Substitutions in a minibinder against an HNH nuclease domain-containing protein

Target, an HNH nuclease domain-containing protein: MRKHTKIYIKYFDYIADDFIPCEICNSKAVDIHHIKSRGMGGSNKDKIENLMAVCRKCHINYGDKKKHLDWLQKVHNKKIKEQSTRI

Starting binder: QNVMEVMQPLLNKFQADVRKIAAEADKMSDKEVYNKLQKLMDDFEKEIAKAAGKDASEKTKNFAQNIITQGKKFMRRVLRLVKARKARKAQ

Predicted complex (target, then binder):
Amino acid sequence: MRKHTKIYIKYFDYIADDFIPCEICNSKAVDIHHIKSRGMGGSNKDKIENLMAVCRKCHINYGDKKKHLDWLQKVHNKKIKEQSTRI
Amino acid sequence: QNVMEVMQPLLNKFQADVRKIAAEADKMSDKEVYNKLQKLMDDFEKEIAKAAGKDASEKTKNFAQNIITQGKKFMRRVLRLVKARKARKAQ
């Protein structure tokens, strides 16, 4: 399992066999996408704030596109907030 | 009725049933708690599968899987809280 995937599943309290929904469309996630690309320092981008579960379709449609970066971050920040306020 | 309206009450009932077992957990062995929670989880998964239907769309199947995972995460969180409570009482 890749390092950033381990970071993601640990933060959101998943285990390996859990269904993990795409944060955009709720289809099965197939990748943990870096919202801000790793091209300028990969390890600094392996923080939960930058790691978003996506399906293949949403990765293709929205991933690595500057015009969607702020929107992707807004969607993901909502997911983080929901996790941090759980009791 | 759409599937979201049917499945959310099932999740709510499952969570309530898990809380009830958690409230009684101090009177039970860890094995008894595990067995009761596993039965609740199995029954919950069956109820969600029934609500989704045999010929469910991909969207409905994904939503059902997400609901089941939310239940599993809730059950795991409750188990951690029960374990912490029992540890404090043993001091």

All structures and effects on binding described here are computed, and none has been checked by experiment.

1. Thr69Ile and Arg76Leu alter the binder's third helix. Thr69 packs against target Tyr14 and Asp18 and hydrogen-bonds to the Phe19 backbone. Arg76 forms a salt bridge with target Asp18, hydrogen-bonds to the Asp13 backbone and touches Ile15. The variant is predicted to bind far more weakly than the starting design, which remains the reference. No reliable complex emerges, perhaps because neither hydrocarbon side chain can supply the polar bonds.

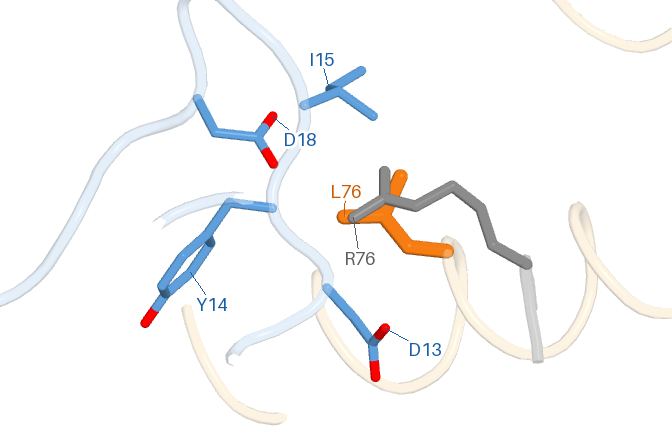
Arg76Leu near target Asp13, Tyr14, Ile15 and Asp18, with the old side chain gray, the new one orange and target residues blue. In every panel, a dashed line is a polar contact in that particular model; the text counts only contacts that most of the models share.

2. Asn62Val and Gln65Tyr replace two third-helix amides that rest against target Phe19. Predicted affinity is much lower, and the binder's placement becomes uncertain. Greater hydrophobicity might seem to suit a phenylalanine neighbor, but valine favors helices poorly and tyrosine needs more room. Either could be responsible.

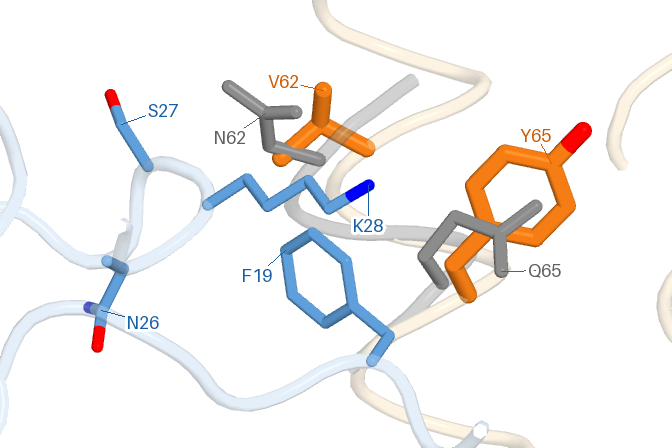
Asn62Val and Gln65Tyr near target Phe19, Asn26, Ser27 and Lys28.

3. Thr69Phe is combined with Arg77Asn. Thr69 lies against target Tyr14, Asp18 and Phe19, while Arg77, also in the third helix, packs on target Ile87 near the like-charged Arg86. By the model, this variant is far less likely to bind. Its pose is unresolved, and crowding at position 69 cannot be separated from lost reach at 77.

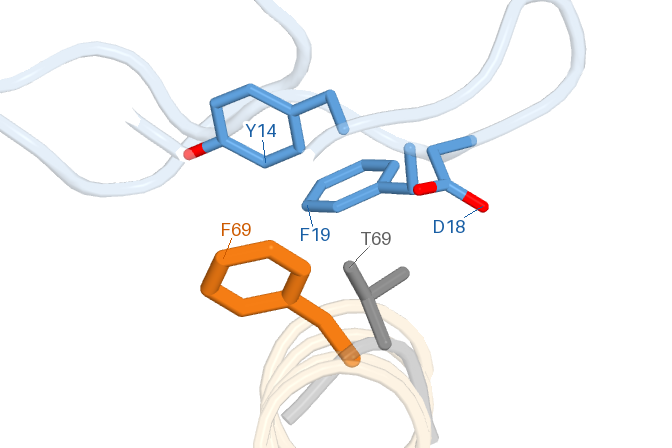
Thr69Phe near target Tyr14, Asp18 and Phe19.

4. Asn66Asp adds a negative charge where the third helix touches target Phe19 and Pro21, and Arg76Tyr replaces the binder's partner for target Asp13 and Asp18. The pair is expected to hurt binding severely, and no dependable binding mode is found. Both substitutions make the binder more negative near an acidic loop, a plausible shared cost.

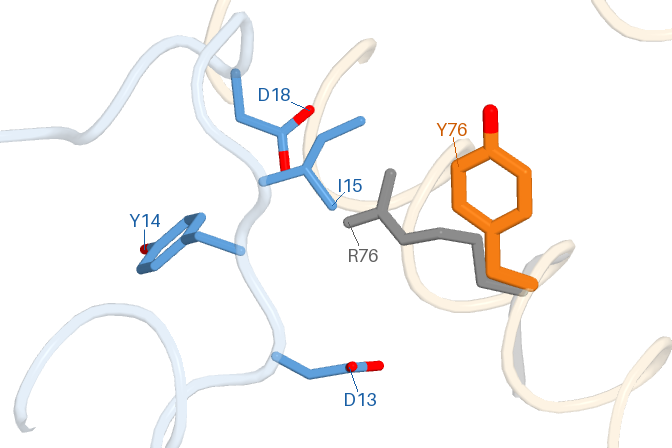
Arg76Tyr, laid onto the earlier design's pose, near target Asp13, Tyr14, Ile15 and Asp18.

5. Arg77Ala removes both the packing on target Ile87 and the positive charge near target Arg86. The variant is predicted to bind much more weakly, with no well-defined complex. Any relief from repulsion appears to be outweighed by what the long arginine side chain provides.

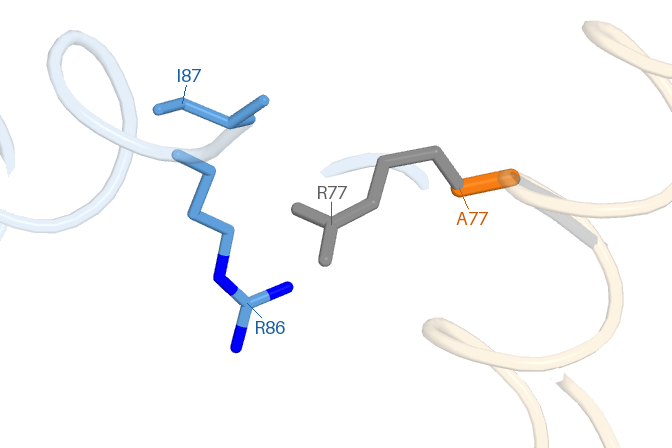
Arg77Ala, laid onto the earlier design's pose, near target Arg86 and Ile87.

6. Thr69Gln and Lys73Val change successive turns of the third helix. Thr69 contacts target Tyr14, Asp18 and Phe19. Lys73 hydrogen-bonds to the target's Phe12 backbone, packs on Asp13 and Tyr14, and lies near Arg86. Predicted affinity falls sharply, and the model cannot place the binder with confidence. Valine lacks lysine's reach and hydrogen-bond donor, and glutamine may be too long for position 69.

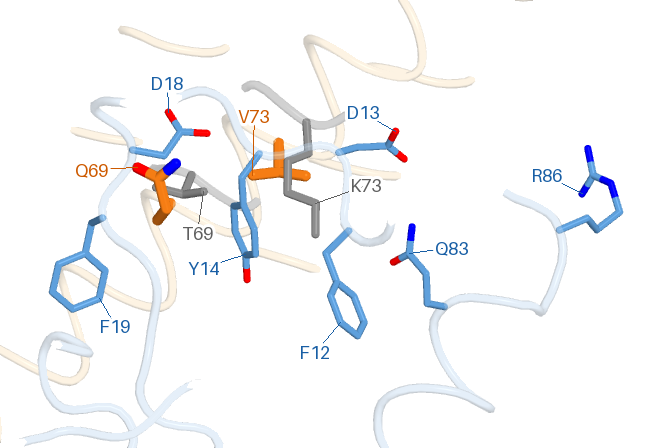
Lys73Val and Thr69Gln near target Phe12, Asp13, Tyr14, Asp18, Phe19, Gln83 and Arg86.

7. Gln65Glu introduces an acid beside target Phe19, while Arg76Lys changes the basic group paired with target Asp18. The model makes binding far less likely and gives no trustworthy pose. Lysine's single amino group may fail to span target Asp18 and the Asp13 backbone, though the added glutamate could also be at fault.

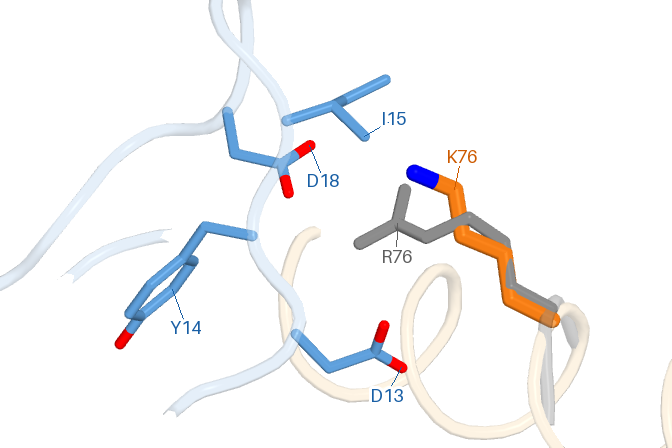
Arg76Lys, laid onto the earlier design's pose, near target Asp13, Tyr14, Ile15 and Asp18.

8. Asn62Lys lengthens and charges a binder residue that touches target Phe19. This substitution is expected to hurt greatly. The complex is too uncertain to show why, but the site may suit a compact polar amide better than the alternatives tried.

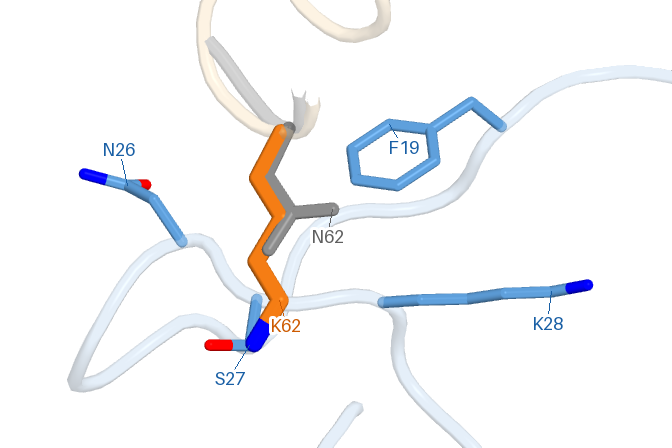
Asn62Lys, laid onto the earlier design's pose, near target Phe19, Asn26, Ser27 and Lys28.

9. Arg76Met puts a long, neutral side chain where arginine engages target Asp13, Ile15 and Asp18. Predicted affinity is far lower, and the binder has no settled position. Methionine could in principle still pack on target Ile15, so the result suggests that arginine's charged, hydrogen-bonding tip matters.

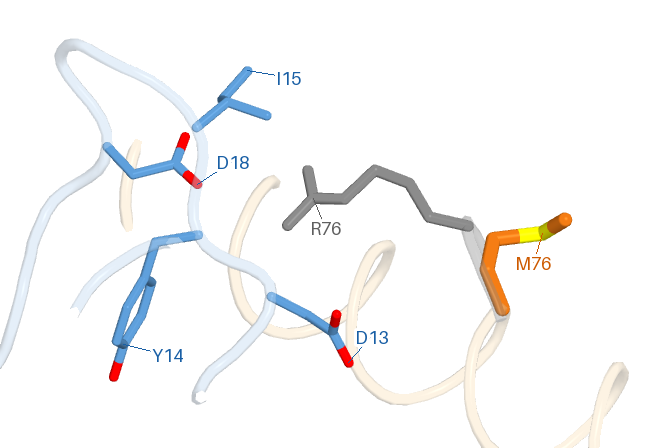
Arg76Met near target Asp13, Tyr14, Ile15 and Asp18.

10. Arg76His offers a polar ring in place of the arginine that bridges target Asp18 and the Asp13 backbone. The variant is predicted to bind far more weakly and yields no credible complex. Histidine is shorter and mostly uncharged at neutral pH. Taken together, the variants at 76 point to a need for reach, charge and several hydrogen-bond donors at once.

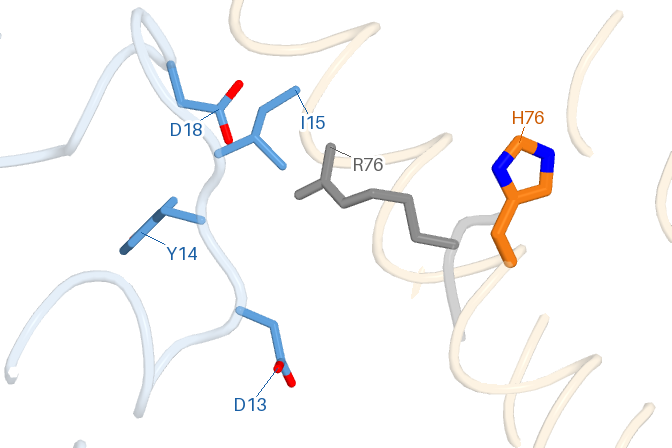
Arg76His near target Asp13, Tyr14, Ile15 and Asp18.

11. Thr69Phe, now alone, replaces the small residue lying against target Tyr14, Asp18 and Phe19. Binding is much less likely by the model, which finds no firm pose. This substitution is therefore enough for a loss like that in variant 3, probably because the ring is too bulky for the space against the target loop.

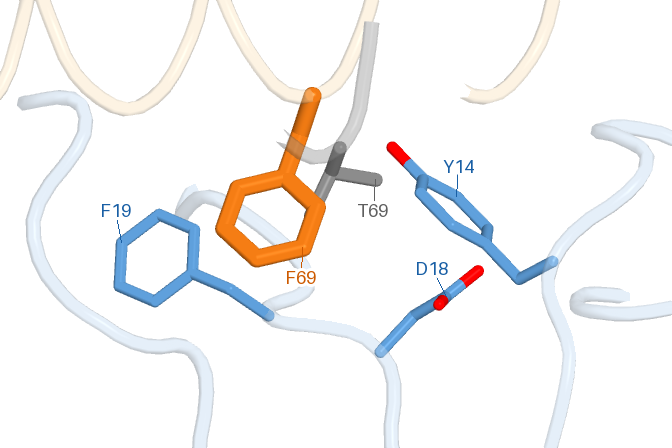
Thr69Phe near target Tyr14, Asp18 and Phe19.

12. Val6Gln changes a first-helix residue with no consistent target contact. Predicted affinity is about the same, and the reference is kept. Gln6 also stays clear of the target, which likely explains the tolerance. Binder Lys73 no longer lies close to target Arg86, without evident benefit.

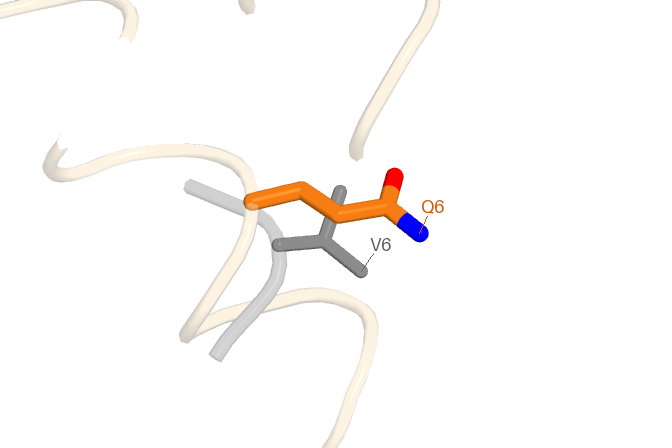
Val6Gln, with no target residue close enough to be drawn.

13. Lys72Arg modifies a third-helix residue that only grazes target Asp18. The variant is predicted to bind more weakly, and its pose is uncertain. Since the charge is retained and the original contact is marginal, the contacts do not explain the decline.

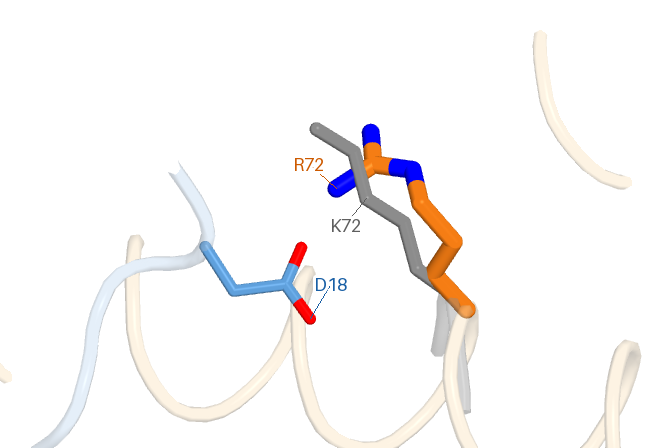
Lys72Arg near target Asp18.

14. Arg77Asp reverses the charge of the binder residue that packs on target Ile87 near Arg86. The reversal is expected to hurt substantially, and no convincing complex forms. Although aspartate could complement target Arg86, it is short and may be repelled by target Asp13. As with alanine and asparagine, the loss of arginine's length and charge is a likely cause.

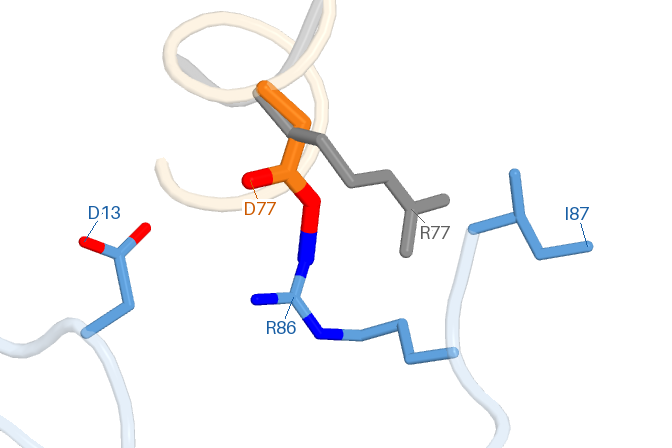
Arg77Asp near target Asp13, Arg86 and Ile87.

15. Gln15Glu changes a first-helix residue with no steady target contact. It is paired with Thr69Val, which replaces the hydroxyl of the residue that packs on target Tyr14 and Asp18 and bonds to the Phe19 backbone. The variant is predicted to bind more tightly and becomes the reference. Binder Glu15 forms a salt bridge with target Arg86, and Val69 keeps the packing but gives up the hydrogen bond. Binder Lys73 now packs on target Phe12, binder Phe74 on target Ile87, and binder Arg77 bonds to the target's Gln83 backbone, while binder Asn66 leaves target Phe19. Valine is close to threonine in shape, so size seems to matter more than the hydroxyl at 69. The gain cannot be assigned to either substitution alone.

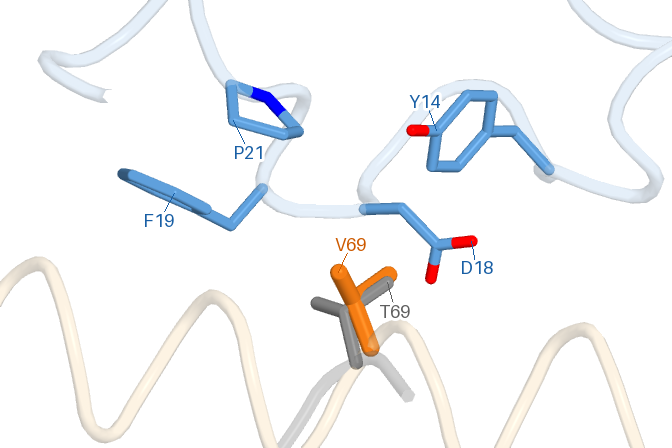
Thr69Val near target Tyr14, Asp18, Phe19 and Pro21.

16. Asn62Trp enlarges a binder residue beside target Phe19, and Lys72Asn shortens and neutralizes one at the edge of target Asp18. Predicted affinity is far below that of the reference, with no reliable placement of the binder. Tryptophan may crowd position 62, but the change at 72 could also contribute.

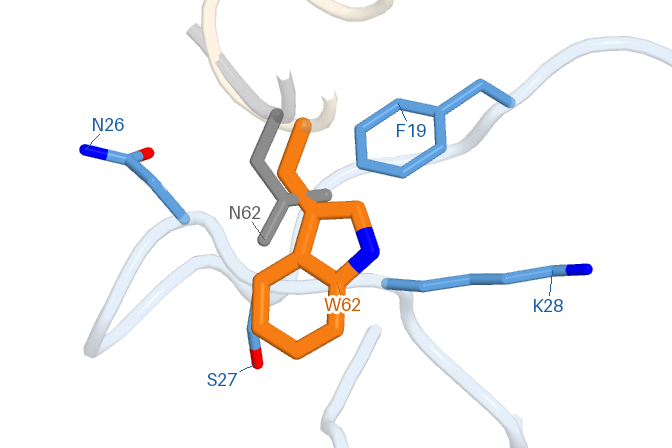
Asn62Trp near target Phe19, Asn26, Ser27 and Lys28.

17. Gln70Asp places an acid at a third-helix position that has a backbone hydrogen bond with target Arg86. The substitution is expected to help and is carried into the reference. Asp70 retains that bond and adds a salt bridge to the same arginine. Binder Asn66 gains a hydrogen bond to the target's Asn26 backbone, while binder Asn62 loses contact with target Phe19. Better charge complementarity around target Arg86 is a plausible reason for the gain.

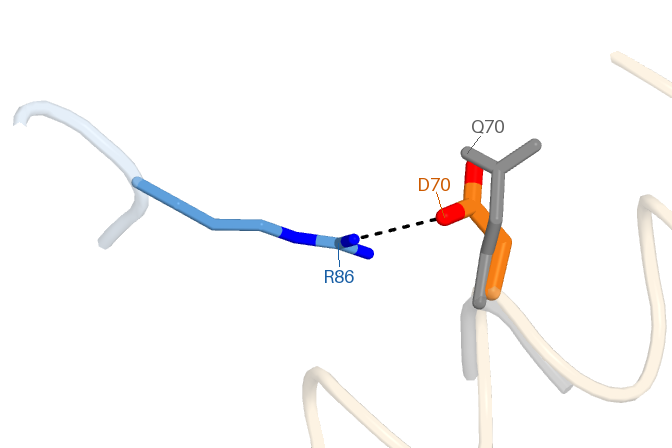
Gln70Asp near target Arg86.

18. Lys73Arg changes the binder residue that packs on target Phe12, Asp13 and Tyr14, close to Arg86. Predicted affinity is higher, and this variant becomes the reference. Arg73 keeps the packing and hydrogen-bonds to both the target's Phe12 backbone and Gln83, although it remains near the like charge. Binder Asp70 loses its salt bridge, and binder Arg77 its bond to target Gln83. Arginine's broad guanidinium group can engage separate parts of the target at once, which may outweigh these losses.

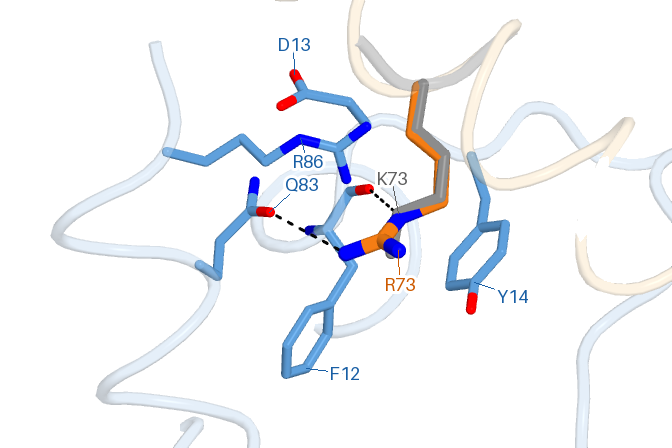
Lys73Arg near target Phe12, Asp13, Tyr14, Gln83 and Arg86.

19. Met28Leu alters a binder loop residue with no regular target contact, and Phe74Leu reduces a third-helix side chain that packs on target Arg86 and Ile87. Predicted binding is essentially unchanged, so neither substitution is retained. Leu28 makes no steady contact, and Leu74 packs on the same two residues, suggesting that an aromatic ring is not required. The Asp70 salt bridge and the Arg77 bond to target Gln83 return, while binder Arg73 stops packing on target Phe12.

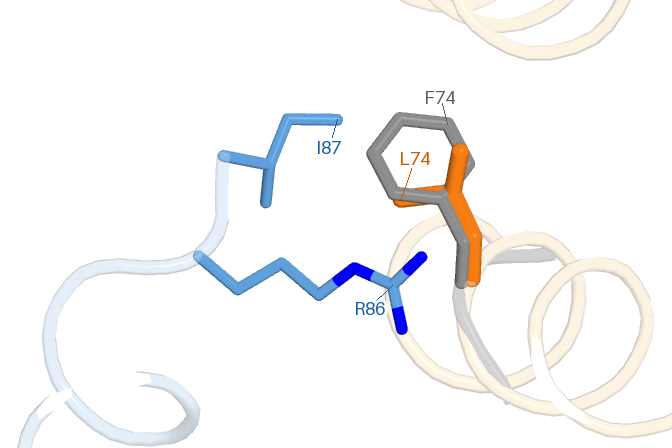
Phe74Leu near target Arg86 and Ile87.

The best design is variant 18, which carries Gln15Glu, Thr69Val, Gln70Asp and Lys73Arg. It is predicted to bind far more tightly than the starting design, and its interface is modeled with confidence.

Final binder: QNVMEVMQPLLNKFEADVRKIAAEADKMSDKEVYNKLQKLMDDFEKEIAKAAGKDASEKTKNFAQNIIVDGKRFMRRVLRLVKARKARKAQ

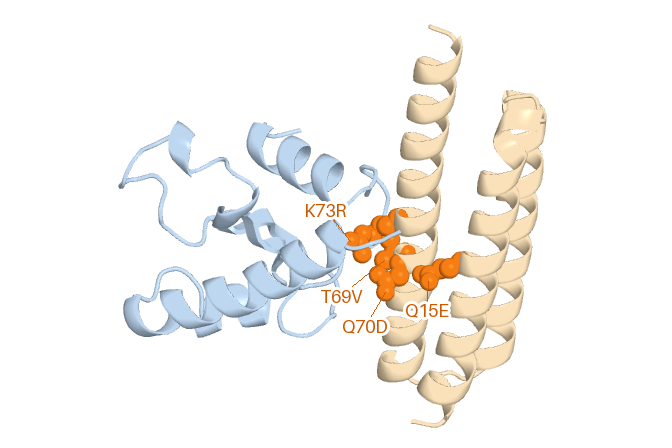
The whole final complex, with the target pale blue, the binder pale orange and the side chains that differ from the start as orange spheres.

The predictions favor a binder whose third helix presents arginines to the target's acidic loop. Arg76 pairs with target Asp18 and bonds to the Asp13 backbone, Arg77 and Arg80 form salt bridges with target Asp13, and Arg73 links target Phe12 and Gln83. Every variant that replaces Arg76 or Arg77 fares much worse, so removing an arginine merely because it lies near target Arg86 is not supported. That positive charge appears better met by acids at binder positions 15 and 70, although the salt bridge from 70 comes and goes.

Against target Tyr14, Asp18, Phe19 and Pro21, the model favors a small side chain at binder position 69, such as valine. Compact amides suit binder positions 62 and 66, which bond to the target's Asn26 backbone, with Gln65 resting on target Phe19. Target Ile87 is covered by hydrophobic binder residues, phenylalanine or leucine at 74 and leucine at 81, and its backbone bonds to binder Arg19. The changes to avoid, by these predictions, are bulk at 69, lysine or other long side chains at 62, arginine at 72, and short, neutral or acidic replacements at 76 and 77.